# Side-chain changes in a nanobody against pyrimidine/purine nucleoside phosphorylase

Target, pyrimidine/purine nucleoside phosphorylase: MLKHNSYFNGSVQSVGFERHGRRQTVGVIDAGEFHFSTEAPERMTVVAGELAVRFDGSQEWRAYPAGTSFEVAGKSGFDVKAAHPTGYLCEFL

Starting nanobody, numbered sequentially along the chain: QLQLVESGGGLVQAGGSMRLSCAASRNSLINAMGWHRQAPGKQRELVAKINGEDTDYADSVKGRFTISRDNTKNTVYLQMNSLKVEDTAVYYCAAEYGQDGRLRWGQGTQVTVSS

Co-folded model of the target and the binder:
Amino acid sequence: MLKHNSYFNGSVQSVGFERHGRRQTVGVIDAGEFHFSTEAPERMTVVAGELAVRFDGSQEWRAYPAGTSFEVAGKSGFDVKAAHPTGYLCEFL
Amino acid sequence: QLQLVESGGGLVQAGGSMRLSCAASRNSLINAMGWHRQAPGKQRELVAKINGEDTDYADSVKGRFTISRDNTKNTVYLQMNSLKVEDTAVYYCAAEYGQDGRLRWGQGTQVTVSS
Repeated sequence: MLKHNSYFNGSVQSVGFERHGRRQTVGVIDAGEFHFSTEAPERMTVVAGELAVRFDGSQEWRAYPAGTSFEVAGKSGFDVKAAHPTGYLCEFL
Repeated sequence: QLQLVESGGGLVQAGGSMRLSCAASRNSLINAMGWHRQAPGKQRELVAKINGEDTDYADSVKGRFTISRDNTKNTVYLQMNSLKVEDTAVYYCAAEYGQDGRLRWGQGTQVTVSS
């Protein structure tokens, strides 16, 4: 079943599902800056737009345009900046 | 990581009132918050849930219990009025936290309603 999620007063919204035994979400991050926490490891793929990402423990921002991916360890997190609404896929590893 | 700190609970006579509180340690990546309860010999059941402006209640508590949320304090409340002996249970704060959409639980607080 599809599950709708809404965070940051609606600025980040996603739909969760399972495909081939893997839990996933597809979401949109509105323009802004947000912090995402992880429990399980995650792979984030940008599907429309671009994200700037700063991983917990780092001071460096890295750009991830559409078609690129990054992985985040469990029990960790990252900051994201989006200049415009940006679509992503999150896979739980 | 997310911590849910519950307060309230205790012993109350039937017909009485009690207010439970639950503070979340973080304001981010929380979708819905709510209360579940588990009476002796029964399965844990949803009591009340709040997500933005939307509230949902178990039929057994409608009209007696009210859930509310203070977003400035990351705190959810359960006002319980007209308490009955069958409301006796351990009450657990729950939050949908993180992108995985799974529930995270507080430690629970005992509510005992005596006749």

Every structure described here, like every gain, loss or neutral effect, was estimated by computation rather than measured.

## R26S and E96Y

The first trial replaced binder R26, which hydrogen-bonded to target S37, and binder E96, which formed a salt bridge with target K3. The variant ranked lower than the starting design and could not be placed reliably on the target. Losing either polar contact may have been responsible.

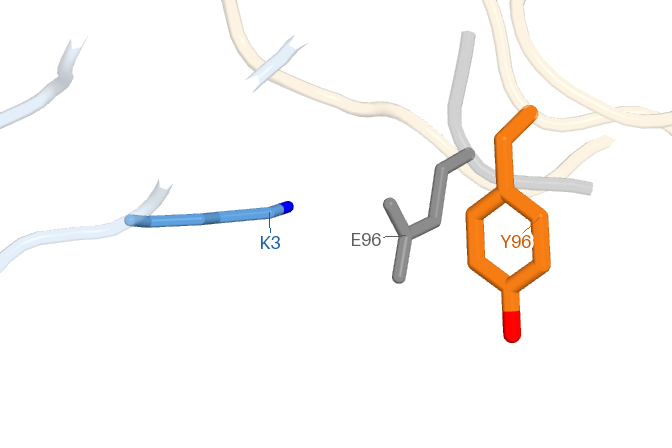
E96Y beside target K3, with the old side chain in gray, the new one in orange and the target in blue. Here and below, any dashes link polar atoms that lie close in one sampled model; the text counts only contacts that most of the models share.

## L29I and Q99F

In CDR1, L29 lay against target Y7, F8, F36 and S37. In CDR3, Q99 contacted target F36, Y88, C90 and F92 and hydrogen-bonded to E42 and Y88. Changing both was predicted to be damaging, and no dependable binding mode emerged. Phenylalanine cannot reproduce glutamine's hydrogen bonds, and isoleucine's earlier branch may also have fitted poorly.

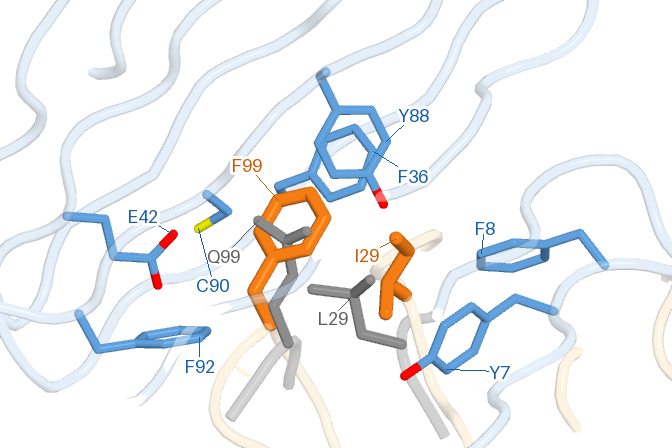
Q99F and L29I among target Y7, F8, F36, E42 and Y88.

## G98M and D100W

Binder G98 hydrogen-bonded through its backbone to target Y7, while its neighbor D100 rested on target F92. Enlarging both lowered the ranking and left the complex uncertain. Two bulky side chains flanking binder Q99 may have crowded CDR3.

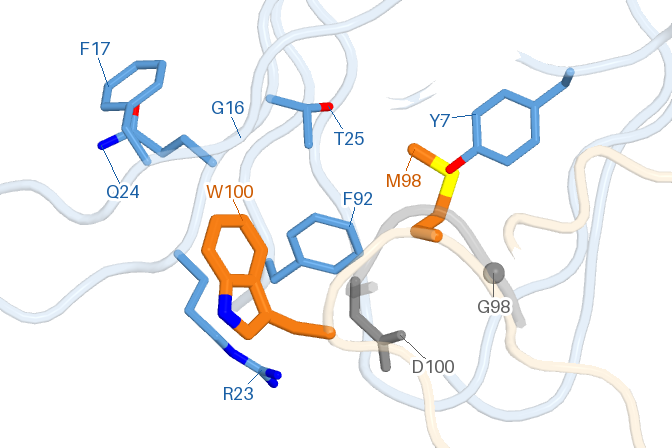
D100W and G98M near target Y7, R23, T25 and F92.

## D100G and R104G

Glycine replaced two CDR3 residues: D100, which met target F92, and R104, which grazed target E39. The pair was predicted to be tolerated, without advantage, so the starting design remained the current lead. The nanobody shifted, losing its salt bridge to target K3 and most contact between position 100 and target F92. Binder R26 reached target H35 and D56, perhaps compensating.

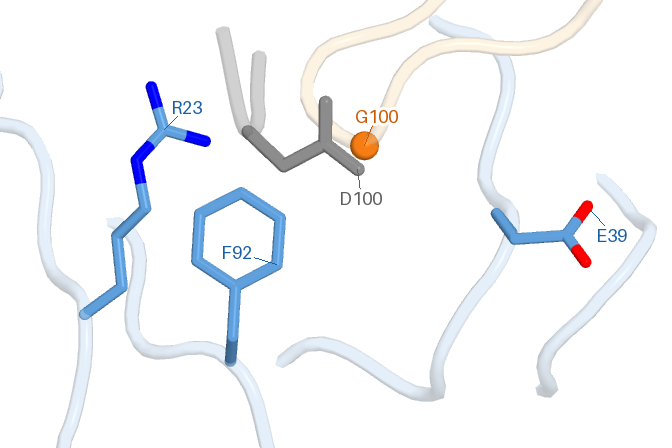
D100G with target R23, E39 and F92.

## S28P and N31R

Within CDR1, S28 touched target F8, and N31 contacted target N5 while hydrogen-bonding to the S6 backbone. With proline and arginine in their places, the design ranked lower. No trustworthy placement was found; proline may have constrained the loop, or arginine may have been too large.

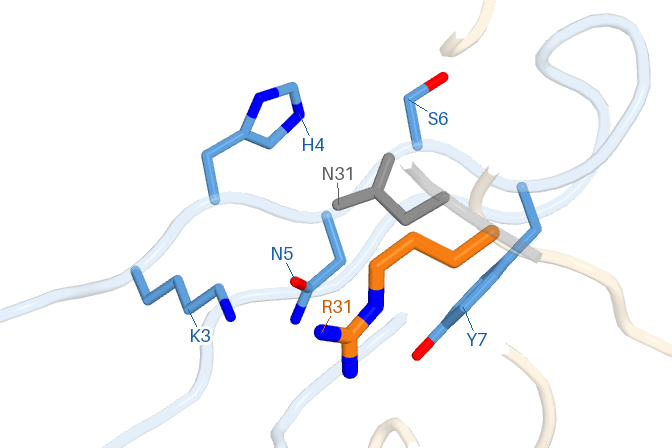
N31R alongside target residues K3 to Y7.

## Y97H

This single change affected CDR3 residue Y97, which only brushed target S37. It was predicted to be advantageous, and the variant became the current lead. H97 hydrogen-bonded to target S37, and binder R104 gained a salt bridge with target E39. The smaller ring probably placed a polar atom where the serine could use it.

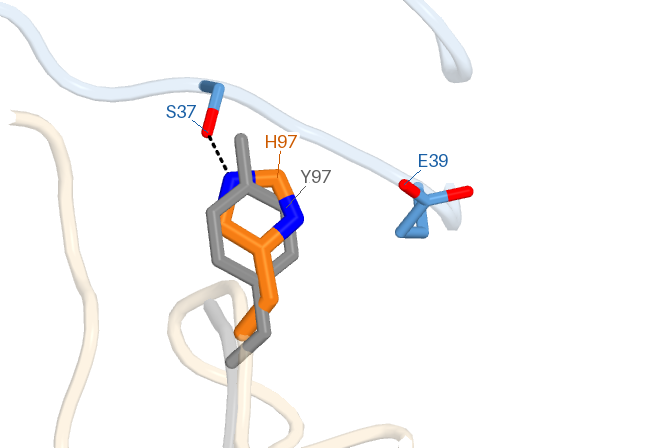
Y97H next to target S37 and E39.

## H97Y and Q99R

Binder H97, bonded to target S37, reverted to tyrosine, while arginine replaced Q99, the partner of target E42 and Y88. The design ranked far lower, with no credible binding geometry. The reversion presumably surrendered the preceding gain, and arginine may have suited the largely aromatic site poorly despite the nearby glutamate.

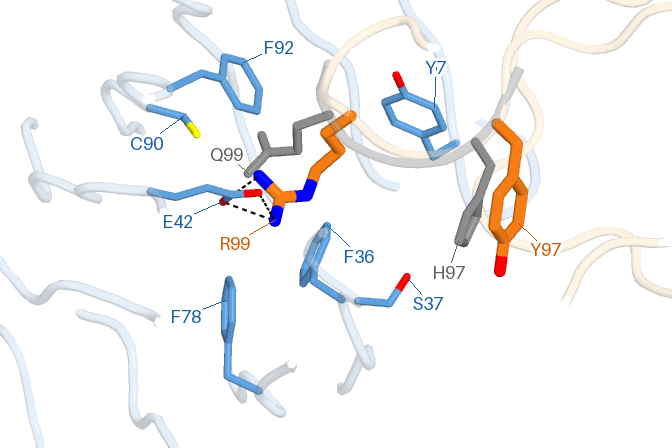
Q99R and H97Y amid target F36, S37, E42 and F92.

## E96T and D100L

Two acidic CDR3 residues were exchanged: E96, paired with target K3, and D100, lying on target F92. The ranking was essentially unchanged, and neither change was kept. T96 scarcely reached target K3, and binder N31 lost contacts with target N5 and S6. However, L100 packed against target R23 and F92, and hydrogen bonds formed from binder Q99 to target T25 and from the binder's G101 backbone to target K3. Gains and losses seem to have balanced.

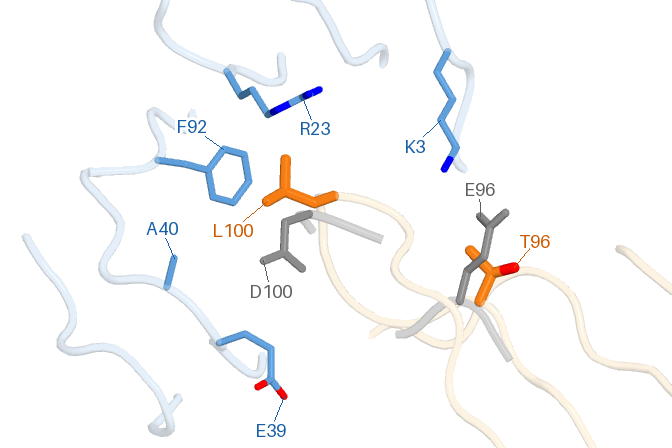
D100L and E96T with target K3, R23 and F92.

## S28G and N31Q

In the current lead, S28 hydrogen-bonded to target S37 and the H35 backbone. Binder N31 lay against target N5 and Y7, bonding to N5 and the S6 backbone. The double change ranked higher and was carried forward. Q31 preserved the asparagine's contacts, whereas G28 made almost none. Elsewhere, binder R26 gained a salt bridge to target D56, and binder Q99 a hydrogen bond to target T25. The benefit may therefore have come from a loop adjustment, attributable to either change.

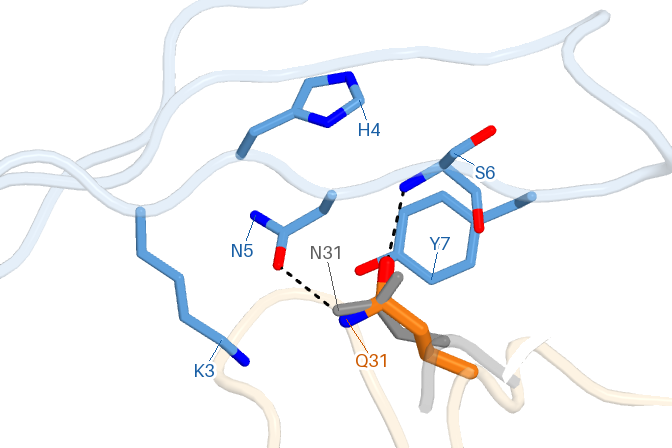
N31Q facing target N5, S6 and Y7.

## G28N and L29F

Binder G28 skimmed target H35 and S37, while L29 nestled against target Y7, F8 and F36 and bonded through its backbone to S37. Their replacement was predicted to be severely damaging. The complex could not be modelled with confidence, but a rigid phenyl ring may not have fitted the space that leucine occupied.

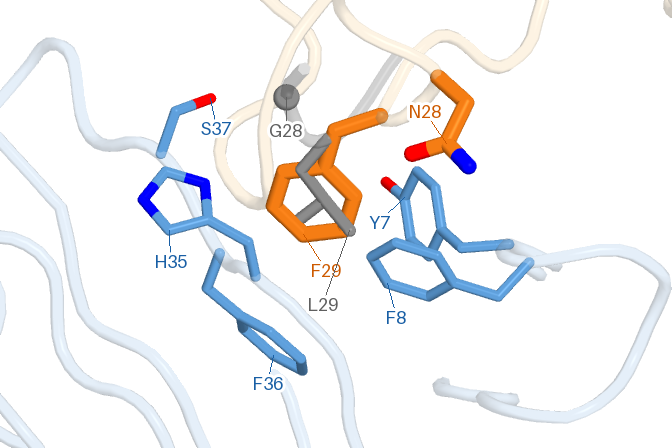
L29F and G28N among target Y7, F8, H35, F36 and S37.

## Q31M and R104H

Binder Q31 hydrogen-bonded to target N5 and S6, and binder R104 paired with target E39, close to the like-charged target K75. This variant ranked below the current lead. M31 retained packing against target N5 and Y7 without the hydrogen bonds, and H104 offered target E39 a hydrogen bond in place of the salt bridge. The lost charge pairing was a plausible cost, though the changes were not separated.

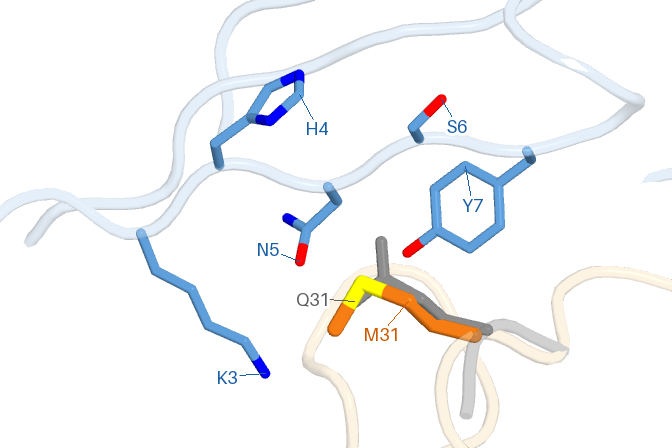
Q31M beside target N5, S6 and Y7.

## Q31S and R102T

Binder Q31, with its bonds to target N5 and S6, was shortened together with R102, which touched target E39 but lay near the positive target R23. The result ranked higher and became the current lead. S31 kept only its contact with target Y7, and T102 still met target E39. Binder N51 and D100 gained hydrogen bonds to the target backbone at H4 and A40, respectively, although salt bridges to target D56 and R23 disappeared. Relief of charge repulsion may have helped, and the hydrogen bonds at position 31 appeared dispensable.

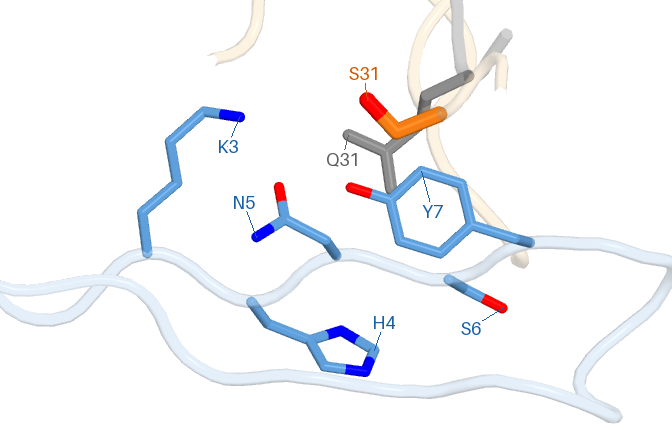
Q31S along target residues K3 to Y7.

## L29Y and Q99Y

Tyrosine replaced both binder L29, set against target Y7, F8 and F36, and binder Q99, then bonded to target T25, E42 and Y88. The ranking fell steeply, and no reliable complex was obtained. Although aromatic residues lined both sites, one or both probably lacked room for another ring.

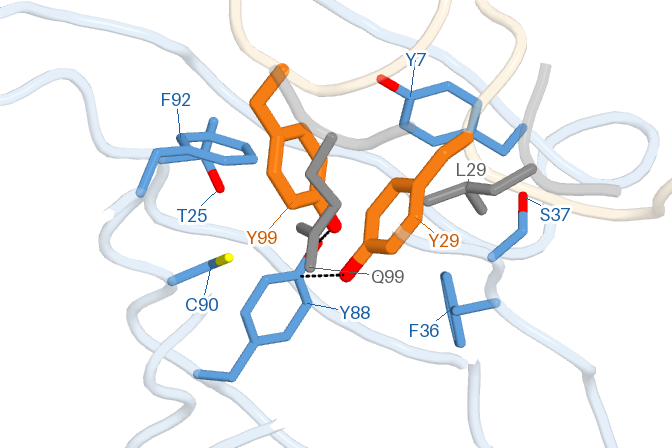
Q99Y and L29Y with target Y7, T25, F36, Y88 and F92.

## I30V and S31G

In CDR1, I30 had only marginal contact with target S6 and Y7, and S31 leaned on target Y7. Trimming both was predicted to be advantageous, and both changes were retained. V30 and G31 hardly touched the target, but the backbone of binder N27 gained a hydrogen bond to target H35, while binder D100 lost its bond to target A40. These contacts did not clearly explain the improvement.

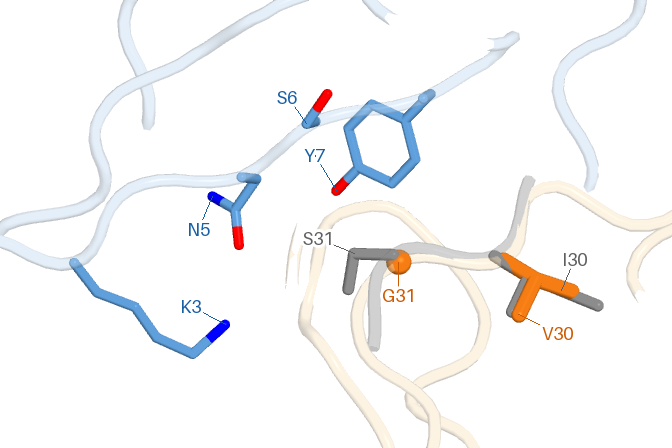
S31G and I30V near target N5, S6 and Y7.

## V30A and G31E

Binder V30 and G31, both just within reach of target S6 and Y7, were changed again. The design ranked much lower and had no well-defined placement. Size alone seemed an insufficient explanation, since glutamine had been accommodated at position 31. Glutamate's charge, or reduced support for the loop from alanine, may have mattered.

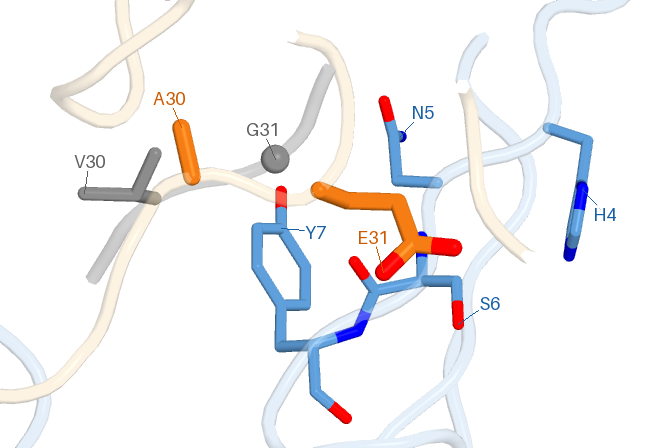
G31E and V30A laid onto the earlier design's pose, with target residues H4 to Y7.

## R104P

Proline replaced binder R104, which formed a salt bridge with target E39 near target K75. This change alone was predicted to be highly damaging, leaving the binding mode unresolved. Proline removed the positive charge and may also have distorted the CDR3 backbone.

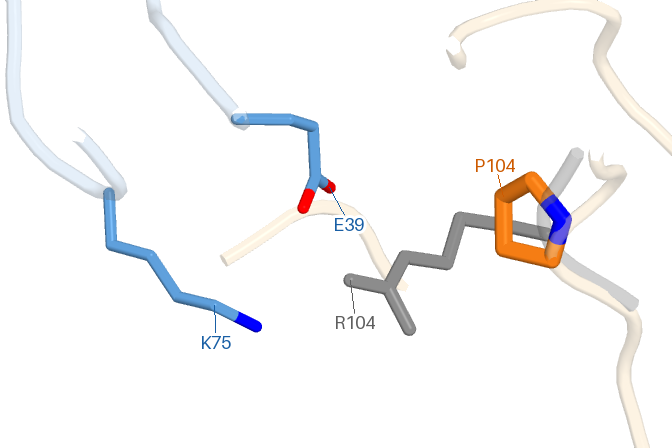
R104P superimposed on the earlier design's pose, beside target E39 and K75.

## V30Y and Q99F

Aromatic rings were introduced at binder V30, on the fringe of target S6 and Y7, and at Q99, hydrogen-bonded to target E42 and Y88. The variant ranked far below the current lead, without a convincing pose. As in the other trials involving Q99, loss of its amide was a likely cause, though the accompanying change could have contributed.

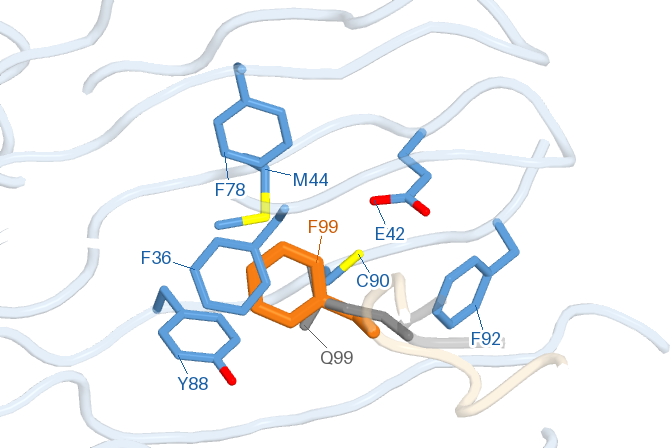
Q99F surrounded by target F36, E42, Y88, C90 and F92.

## G52A and R104S

G52 in CDR2 lightly touched target S6, and binder R104 supplied the salt bridge to target E39. Changing them lowered the ranking sharply. A52 only grazed target H4 and S6, and S104 made no lasting contact. Binder N27 and L29 also lost their backbone bonds to target H35 and S37, and binder H97 no longer packed against target E39. The arginine may have steadied this stretch of the interface, although an effect of alanine could not be excluded.

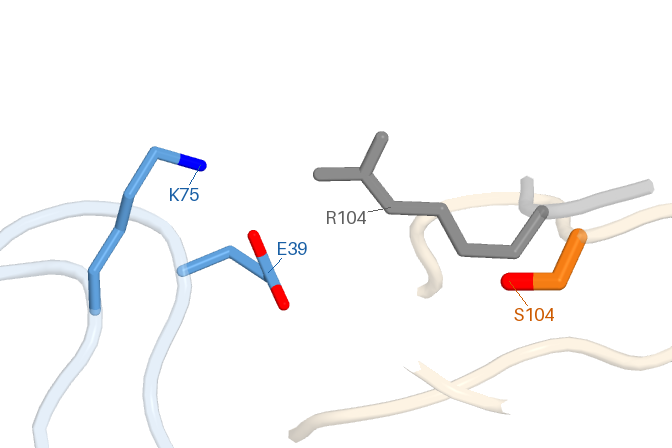
R104S with target E39 and K75.

## L29Q and G98L

Binder L29 sat against target Y7, F8 and F36, whereas G98 made only faint contact with target Y7 and S37. The combination was predicted to be strongly damaging, and its position on the target was uncertain. A polar amide probably suited the aromatic patch less well, and leucine may have crowded position 98.

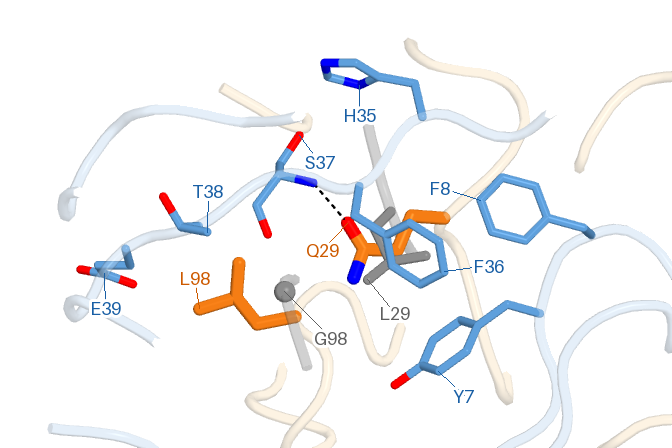
L29Q and G98L among target Y7, F8, F36 and S37.

## The design carrying S28G, I30V, N31G, Y97H and R102T

The best design overall ranked far higher than the start and had this sequence: QLQLVESGGGLVQAGGSMRLSCAASRNGLVGAMGWHRQAPGKQRELVAKINGEDTDYADSVKGRFTISRDNTKNTVYLQMNSLKVEDTAVYYCAAEHGQDGTLRWGQGTQVTVSS

Its interface was predicted with confidence and included a hydrogen bond from framework residue N71 to target N9.

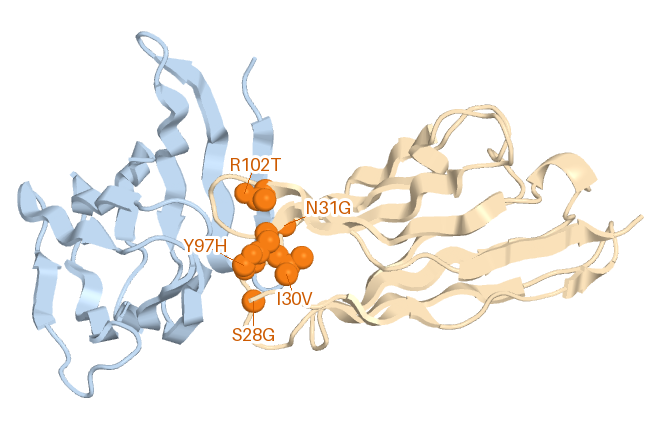
The whole final complex, with the target in pale blue, the binder in pale orange and side chains differing from the start as orange spheres.

## What the target wants from a binder

The predictions favored leucine at binder position 29, against target Y7, F8 and F36, and glutamine at 99, packed among target F36, Y88, C90 and F92 while hydrogen-bonding to E42 and Y88. Every replacement of either ranked lower, although each came with a second change.

Around these residues, the models preferred histidine at binder position 97 for target S37 and E39, the only improvement traced to a single change, and arginine at 104 for target E39. R104 could be removed alongside D100 before its salt bridge formed, but every later variant lacking it ranked lower. Binder E96 paired with target K3 and binder D100 covered target F92, yet both appeared replaceable when other contacts compensated.

Small residues at binder positions 28, 30 and 31 and a neutral threonine at 102, near target R23, were favored in combination. The predictions argued against variants with aromatic rings at 29 or 99, bulk at 98, charge at 31, or proline at 28 or 104.